The starting design is an antibody Fv modelled against a bacterial oxidoreductase C-terminal domain-containing protein. It sits on the target's strands and a neighbouring helix, held almost entirely by its heavy-chain loops.

Target sequence: AGLSTGHDRAVLRGDPATRSFSVVYLKQGRVIAIDCVNATKDYVQGRMIVTAGLQATPGQLADTRTPLKELLAS

Starting design: VH: EVQLVESGGGLVKPGGSLRLSCAASGFTLSFTLIHWVRQAPGKGLEWVSSIYVGGLLIYYADSVKGRFTISRDNSGNSLFLQMNSLRVEDTAVYYCARSEPVFRVSIDDDYSFNWGQGTLVTVSS VL: QSVLTQTPSASGTPGQRVTISCSGSRSNIGGYEIYWFQQFPGAAPQLLIYRNNNRPSGVPARFSGSKSDTSASLAISGLRSEDEAHYYCAAQEPNELVPVFGGGTKVTVL

The predicted pose of the binder on its target:
């Protein structure tokens, strides 16, 4: 079980109908896990934001026009 | 404690139907990956079907497409495998299993893959 | 559907190292994540190794996994009588939900 069992919010990033999407899991605003289905860019960058413990809002994470790594600007 | 308990197996004639159930407890069902895996007597493991996050993604092995349907109840405590048009080659112990998705990246925690005890389905004239 | 090939059996005496191999019908499995399951007679399988070489909590360090471009291996060092079981590899591409199982290897402790 990754830390997904401790999450309080899940954010959809992309459209499941395309079979290419991500689900970002948050605990009190901190990214604790990400599921990446046919989403290679999000997989690579998601590892970075999970490792960093990124603080982000659901709105920031849901916007597919913003690559995940760009949210790491402090 | 994570528990998965299969039920609904039995003897059925070719062309018949059975509905298998998997009662789950001890974990949060909303974002787990659930599988049905079968094992014919004396044979190896064969993946049958999987369901992700309440049905966002559902997959079937080619050998069962159009005949089997995986589903869950509204509460999310139980999962089902509806098996129609059964064939002799469907004879197997059917396991329900829960895992973390392969495509998940998380900070830490052990990866888990939990299996039920299995339920026997025999398809015979 | 890809087929994973395992030899049907392997054996050793207590204390020895036993290696079980798992190869794809294609020569290259480098893009796949490999999992290993242990199954005792009459029991459900249990996860032994995930993502090529990681041990879940509670799995002894004498079990180790490795992978090359063409095959994956499970090694059991310091073989014990309680290791007598069937061992299954499974492969899954990171972006797919559909796992494929190998045929299994029965390990006998002599």
């Amino acid at each position: 079980a990754g830390l997904s069992t401790g999450h309080d919010r899940a954010v959809l990033r992309g459209d499941p109908a395309t079979r290419s999407f991500s689900v970002v899991y948050l605990k009190q605003g901190r990214v604790i896990a990400i599921d990446c289905v046919n989403a290679t860019k999000d997989y690579v960058q998601g590892r970075m934001i999970v490792t960093a413990g990124l603080q982000a809002t659901p709105g920031q994470l849901a916007d597919t026009r913003t690559p995940l790594k760009e949210l790491l600007a402090s | 404690e994570v528990q998965l308990v299969e039920s609904g197996g039995g003897l059925v004639k070719p062309g018949g139907s059975l509905r298998l159930s998997c009662a789950a407890s001890g974990f949060t069902l909303s974002f787990t990956l659930i599988h049905w895996v079968r094992q014919a007597p004396g044979k190896g493991l064969e993946w049958v079907s999987s369901i992700y996050v309440g049905g966002l993604l559902i997959y079937y092995a080619d050998s069962v497409k159009g005949r089997f349907t995986i589903s869950r109840d509204n509460s999310g405590n139980s999962l089902f495998l509806q098996m129609n048009s059964l064939r002799v080659e469907d004879t197997a112990v059917y396991y329900c299993a829960r895992s973390e998705p392969v495509f998940r990246v998380s900070i830490d925690d052990d990866y888990s893959f939990n299996w039920g005890q299995g339920t026997l389905v025999t398809v015979s004239s | 559907q890809s087929v994973l090939t395992q030899t049907p059996s392997a054996s050793g005496t207590p204390g020895q190292r036993v290696t079980i191999s798992c190869s794809g019908s294609r020569s290259n499995i480098g893009g796949y994540e490999i999992y290993w399951f242990q199954q005792f007679p009459g029991a459900a399988p249990q996860l032994l190794i995930y993502r090529n070489n990681n041990r879940p909590s509670g799995v002894p360090a004498r079990f180790s996994g490795s992978k090359s471009d063409t095959s994956a291996s499970l090694a059991i060092s310091g073989l014990r009588s309680e290791d007598e079981a069937h061992y299954y590899c499974a492969a899954q591409e990171p972006n797919e939900l559909v796992p494929v199982f190998g045929g299994g290897t029965k390990v006998t402790v002599l």

Residues are numbered sequentially along each chain, not by an antibody numbering scheme. All structures and binding outcomes here come from computational prediction, and none has been measured.

Heavy-chain CDR-H3 runs alongside a target strand, where its Phe103, Val105 and Ile107 form backbone hydrogen bonds with target Cys36, Ile34 and Ile32, respectively. Heavy-chain Arg104 adds a salt bridge to target Asp35. Heavy-chain Tyr52, Leu56, Leu57 and Tyr59 cover the area around target Pro16, Arg19 and Phe21, while heavy-chain Phe31 lies against target Thr5, His7 and Tyr25. Light-chain Asn95 rests on target Asn38. This design is the first template, and any candidate that outperforms the template replaces it.

What is the binding outcome of isoleucine in place of heavy-chain Val53?

Predicted binding improves. In CDR-H2, valine only grazes target Tyr25, whereas isoleucine brushes both Val23 and Tyr25 of the target. Its extra carbon may help it reach this hydrophobic strand surface, although such light contacts are a thin explanation. The mutation joins the template.

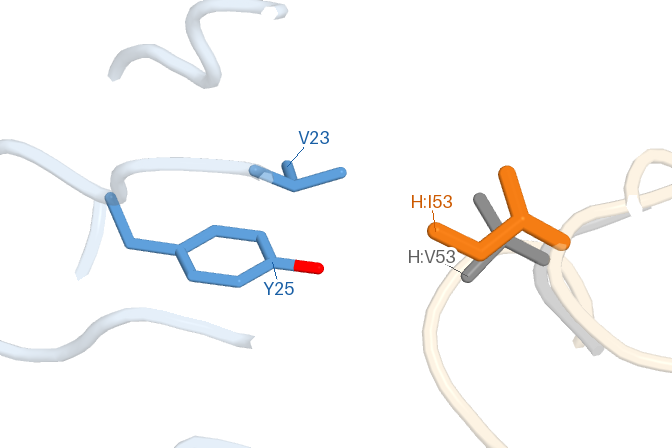
Isoleucine (orange) in place of heavy-chain Val53 (gray), with target Val23 and Tyr25 (blue). Throughout, dashed lines are the polar contacts of just the one model drawn; the description keeps to bonds found in a majority of the models.

In which direction does methionine in place of heavy-chain Leu57 push binding?

Downward, in the prediction. This CDR-H2 leucine lies against target Arg19, Phe21 and Val37, and methionine keeps the first two but loses Val37. Both side chains are hydrophobic, so shape probably matters, with branched leucine fitting the patch better than slender, flexible methionine. The template keeps leucine.

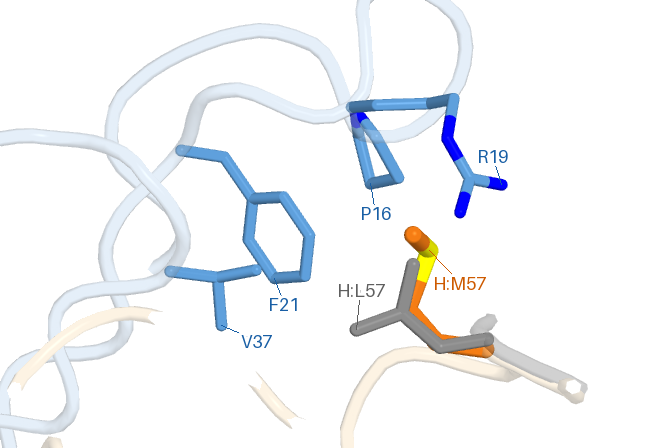
Methionine in place of heavy-chain Leu57, with target Pro16, Arg19, Phe21 and Val37.

Is it true that glutamine in place of heavy-chain Phe103 leaves binding unaffected?

No, binding is expected to rise. Phenylalanine lies along target Asp35, Cys36 and Val37. Glutamine preserves the backbone hydrogen bond and packing with Cys36, but exchanges the other contacts for Tyr43 on the target helix.

The binder also shifts. Heavy-chain Phe31 moves from target His7 and Tyr25 onto Val23, heavy-chain Ile53 settles against target Phe21, and heavy-chain Pro101 meets target Asp35, which loses its hydrogen bond to heavy-chain Tyr52. The gain may come from reaching the helix, from the new seating, or from both. Glutamine is carried forward.

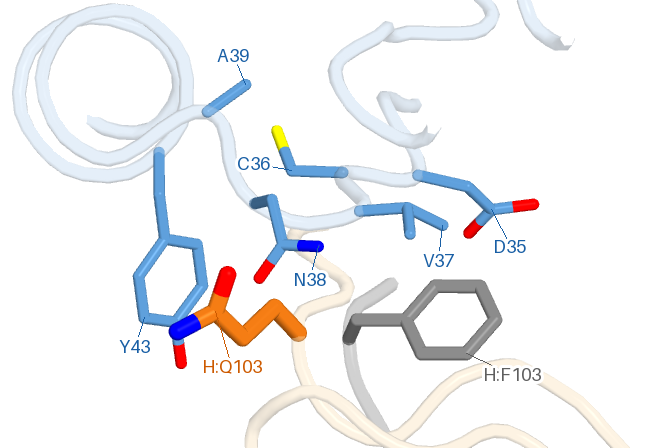
Glutamine in place of heavy-chain Phe103, with target Asp35 through Ala39 and Tyr43.

Does isoleucine in place of heavy-chain Val105 weaken or strengthen the binder's grip?

Neither, as the modelled grip is essentially unchanged. Both residues bond to the backbone of target Ile34 and nestle among target Ile34, Tyr43, Arg47 and Val50. Isoleucine also reaches target Gly46, and heavy-chain Asp108 comes against target Leu3. The pocket between strand and helix seems to accept either branched hydrophobic residue. Valine stays in the template.

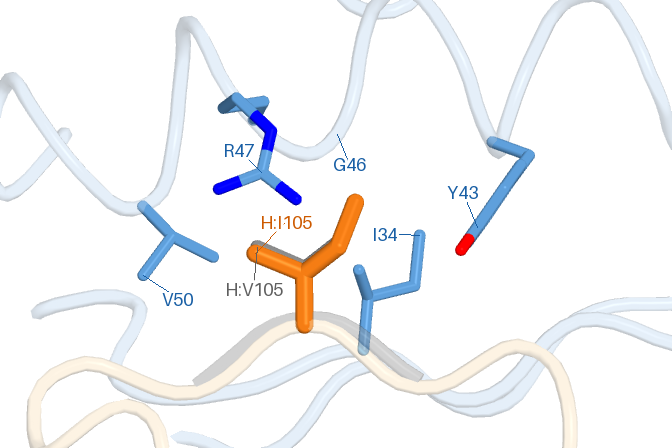
Isoleucine in place of heavy-chain Val105, with target Ile34, Tyr43, Gly46, Arg47 and Val50.

Would serine in place of heavy-chain Leu57, together with isoleucine in place of heavy-chain Val105, hurt how the binder sticks?

Yes, the pair is predicted to hurt badly. Leucine presses on target Arg19 and Phe21, while serine only skims target Pro16 and Phe21. Heavy-chain position 105 keeps its contacts. The binder shifts, taking heavy-chain Ile53 off target Phe21, although heavy-chain Phe31 regains packing with target Tyr25 and heavy-chain Tyr52 its hydrogen bond to target Asp35. Since the isoleucine mutation alone is neutral, serine is the likely cause, being too small and polar to cover this patch. Neither mutation is kept.

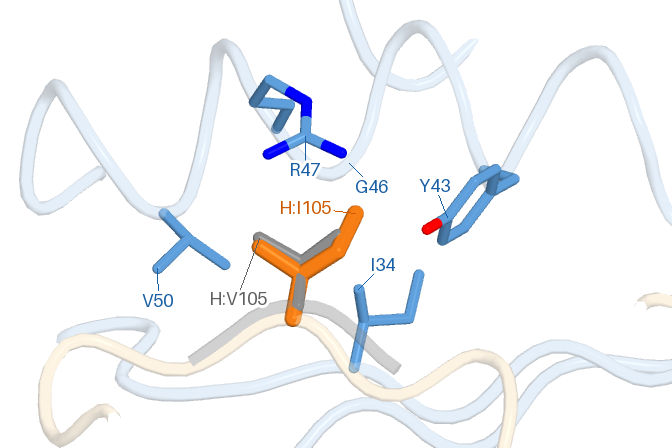
Isoleucine in place of heavy-chain Val105 in the serine-bearing candidate, with target Ile34, Tyr43, Arg47 and Val50.

Does serine in place of light-chain Asn28 make this a weaker binder?

Yes, a much weaker one by prediction. Neither residue at this CDR-L1 position has lasting contact with the target, and light-chain Glu96 even gains a salt bridge to target Arg19. The contacts do not explain the loss, though asparagine might support the shape of its own loop. The template is unchanged.

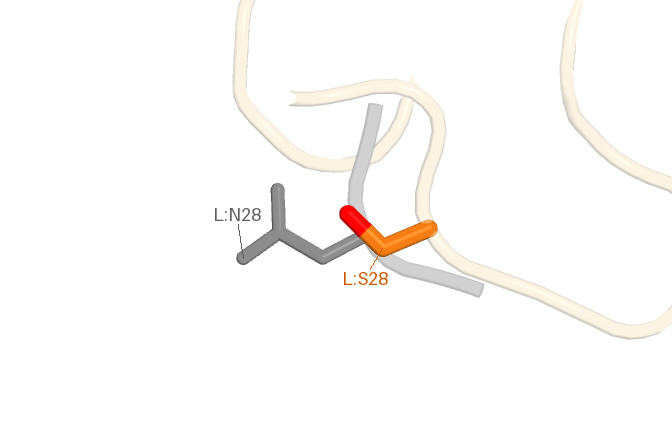
Serine in place of light-chain Asn28, with no target residue near enough to show.

How does binding fare with alanine in place of heavy-chain Phe31 and alanine in place of light-chain Pro94?

Computed binding is impaired. The CDR-H1 phenylalanine covers target Ala10 and Val23, and its backbone hydrogen-bonds to target Tyr25. Alanine instead sits against target Leu3 and Tyr25. Light-chain position 94, in CDR-L3, has no stable target contact either way. Heavy-chain Ile53 leaves target Phe21, while heavy-chain Tyr52 bonds to target Asp35 and heavy-chain Arg104 meets target Leu3. Losing the aromatic ring or the proline's stiffness could be responsible, and this candidate cannot separate them. Both mutations are dropped.

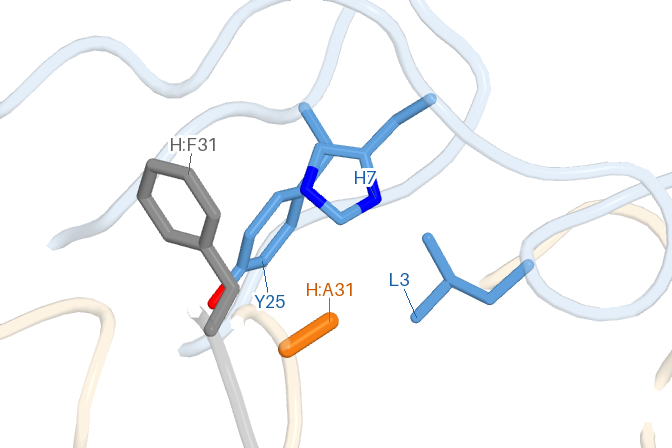
Alanine in place of heavy-chain Phe31, with the old binder laid onto the new pose beside target Leu3, His7 and Tyr25.

Which way does glycine in place of heavy-chain Gln103 move binding?

Sharply downward, according to the prediction. Glutamine pairs with the backbone of target Cys36 and leans on target Tyr43. With glycine the binder cannot be placed reliably, so no new contacts can be described. Removing the side chain plausibly costs the helix contact and loosens a loop that must line up with a strand. Glutamine remains.

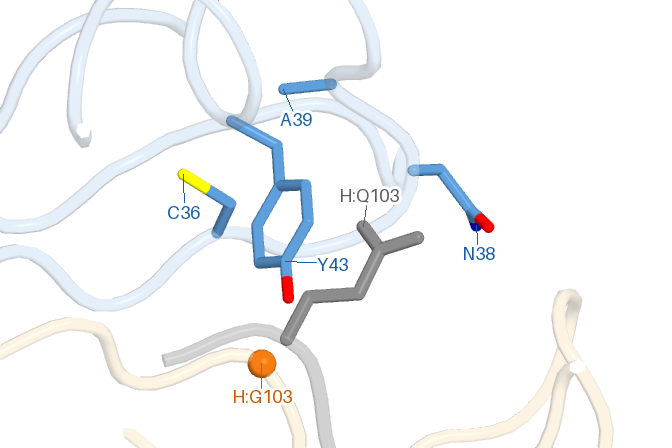
Glycine in place of heavy-chain Gln103, with target Cys36, Asn38, Ala39 and Tyr43.

Is binding unaffected by valine in place of heavy-chain Asp108?

No, it is expected to drop. Neither residue at this CDR-H3 position holds a steady contact with the target, but nearby heavy-chain Ser106 loses its packing against target Ala33. The contacts give no firm explanation. A hydrophobic, branched residue may simply suit this part of the loop less well than a charged one. The template keeps aspartate.

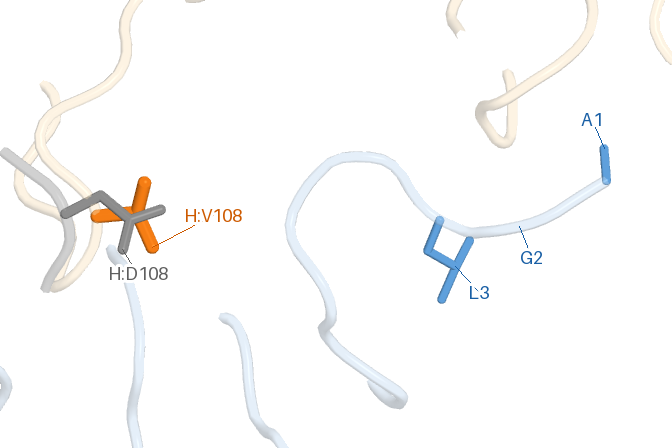
Valine in place of heavy-chain Asp108, with target Ala1, Gly2 and Leu3.

Do alanine in place of heavy-chain Gly55 and isoleucine in place of heavy-chain Val105 together weaken or strengthen the grip?

They weaken the predicted grip. The CDR-H2 glycine has no persistent target contact, whereas alanine meets target Pro16 and Phe21. Meanwhile heavy-chain Ile53 loses that same Phe21, and heavy-chain position 105 keeps its partners. With the isoleucine mutation neutral alone, suspicion falls on alanine, whose methyl group may displace a better contact or strain a turn suited to glycine. The template stands.

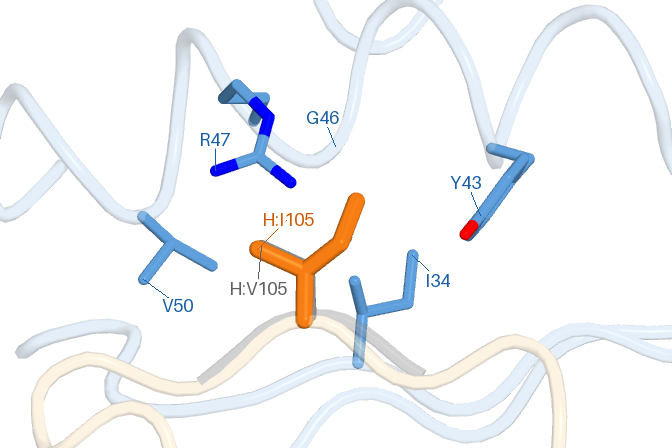
Isoleucine in place of heavy-chain Val105 in the alanine-bearing candidate, with target Ile34, Tyr43, Arg47 and Val50.

Would histidine in place of heavy-chain Arg98, together with isoleucine in place of heavy-chain Val105, hurt binding?

No, the pair is actually predicted to help. At the base of CDR-H3, neither arginine nor histidine steadily touches the target. Isoleucine retains valine's backbone bond and its packing with target Ile34, Tyr43, Arg47 and Val50, so the contacts leave the gain unexplained. Because isoleucine alone makes little difference, the change at heavy-chain position 98 seems to matter, by itself or in combination, perhaps through the loop's conformation. Both mutations enter the template.

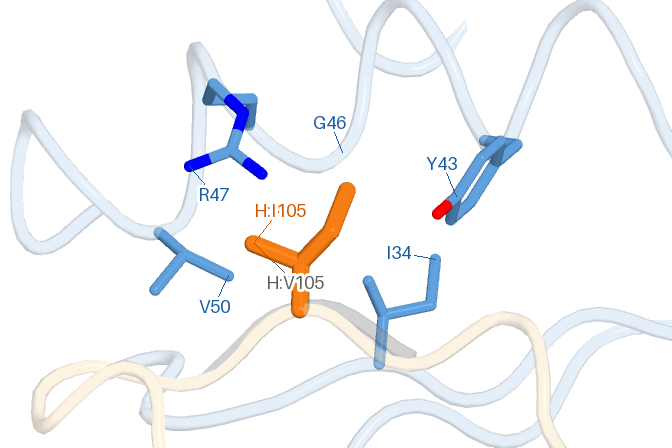
Isoleucine in place of heavy-chain Val105 in the histidine-bearing candidate, with target Ile34, Tyr43, Arg47 and Val50.

Is the binder weaker with lysine in place of heavy-chain Asp108?

Not weaker, just about equivalent in the prediction. Aspartate has no steady partner on the target, while lysine hydrogen-bonds to the backbone of target Ser4. Heavy-chain Arg104 gains a hydrogen bond to target Thr5, and heavy-chain Ser106 loses target Ala33. That loss also occurs with valine here, so it is unlikely to decide the outcome alone. The position appears to tolerate either charge better than a hydrophobic residue. Aspartate stays.

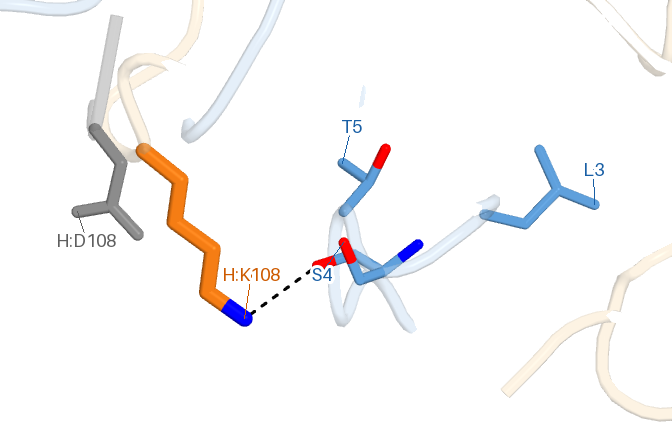
Lysine in place of heavy-chain Asp108, with target Leu3, Ser4 and Thr5.

What happens to binding with threonine in place of heavy-chain Gln103?

Modelled binding is severely impaired. Threonine still touches target Cys36 and hydrogen-bonds to its backbone, but glutamine's backbone-to-backbone pairing and its contact with target Tyr43 are gone. Heavy-chain Phe31 loses target Leu12, heavy-chain Leu57 trades target Pro16 for Arg19, and light-chain Asn95 loses its bond to the backbone of target Asn38. New hydrogen bonds from heavy-chain Ile58 and Arg104 to target Arg19 and Tyr25, respectively, do not compensate. Polarity alone seems insufficient, and short, branched threonine probably cannot span strand and helix. The template retains glutamine.

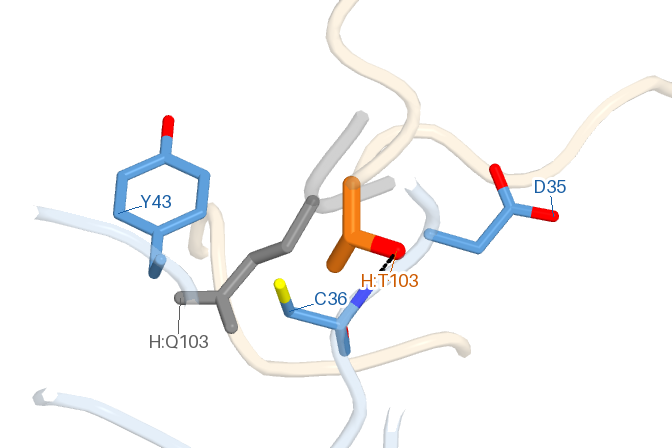
Threonine in place of heavy-chain Gln103, with target Asp35, Cys36 and Tyr43.

In which direction does serine in place of heavy-chain His98 push binding?

Nowhere much, as predicted binding stays put. Histidine has no regular target contact, and serine only brushes target Leu3. Since such different residues perform alike, the earlier gain may owe more to removing the long, charged arginine than to adding histidine. Histidine remains in the template.

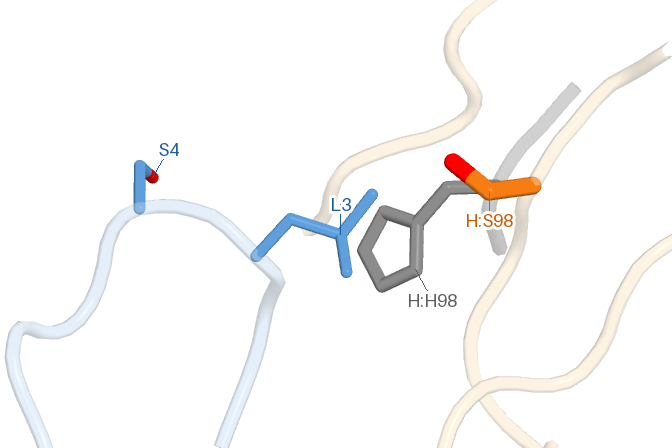
Serine in place of heavy-chain His98, with target Leu3 and Ser4.

Is it true that threonine in place of heavy-chain Ile105, with proline in place of heavy-chain Ser106, leaves binding unaffected?

No, binding is computed to fall steeply. Threonine keeps the backbone bond to target Ile34 but packs only against target Arg47, giving up isoleucine's packing with Ile34, Tyr43 and Val50. Proline keeps serine's contact with target Ala33 and adds target Val50. The binder shifts, and heavy-chain Ile107 loses both its backbone bond and its packing with target Ile32. A hydroxyl group may suit the hydrophobic pocket poorly, and proline may distort the strand pairing, but their effects cannot be separated here. Neither is adopted.

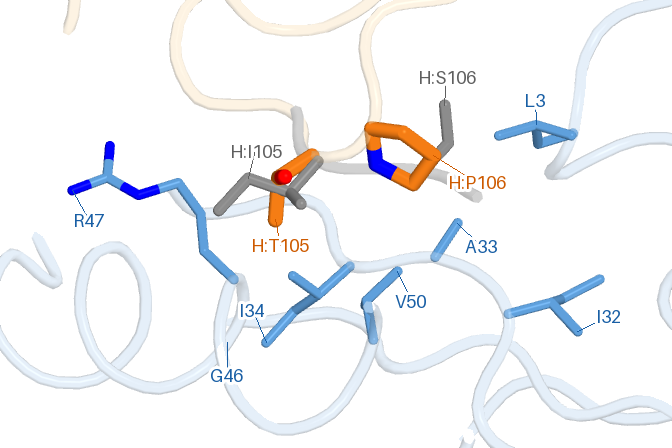
Threonine and proline in place of heavy-chain Ile105 and Ser106, with target residues including Ile32, Ala33, Ile34, Arg47 and Val50.

The best design overall carries four heavy-chain mutations: isoleucine in place of Val53, histidine in place of Arg98, glutamine in place of Phe103 and isoleucine in place of Val105. It is predicted to bind far better than the starting design, and its interface is modelled with confidence.

Final design: VH: EVQLVESGGGLVKPGGSLRLSCAASGFTLSFTLIHWVRQAPGKGLEWVSSIYIGGLLIYYADSVKGRFTISRDNSGNSLFLQMNSLRVEDTAVYYCAHSEPVQRISIDDDYSFNWGQGTLVTVSS VL: QSVLTQTPSASGTPGQRVTISCSGSRSNIGGYEIYWFQQFPGAAPQLLIYRNNNRPSGVPARFSGSKSDTSASLAISGLRSEDEAHYYCAAQEPNELVPVFGGGTKVTVL

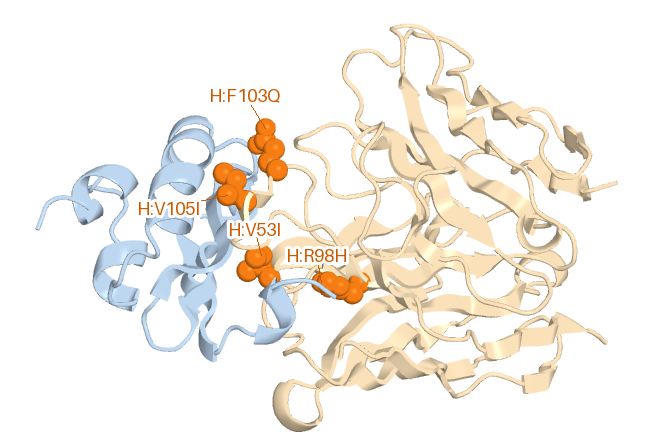
The final complex, with the target pale blue, the binder pale orange and the side chains that differ from the start as orange spheres.

For this target, the predictions favor a CDR-H3 that pairs with the target strand, joining the backbone at heavy-chain positions 103, 105 and 107 to target Cys36, Ile34 and Ile32. Heavy-chain position 103 does best with glutamine, the only residue tried there that is seen to reach target Tyr43. Heavy-chain position 105 suits valine or isoleucine in the pocket between strand and helix. Heavy-chain Arg104 pairs with target Asp35 and light-chain Asn95 with target Asn38, though neither is tested by mutation.

The predictions also favor hydrophobic cover over target Pro16 and Phe21, supplied by heavy-chain Ile53 and Leu57, and probably the ring of heavy-chain Phe31 over target Ala10, Leu12 and Val23. Away from the main contacts, they favor histidine or serine over arginine at heavy-chain position 98, at least alongside heavy-chain Ile105, as well as a charged residue at heavy-chain position 108 and keeping heavy-chain Gly55 and light-chain Asn28. In the heavy chain, they argue against glycine or threonine at 103, methionine or serine at 57, valine at 108, and threonine at 105 combined with proline at 106.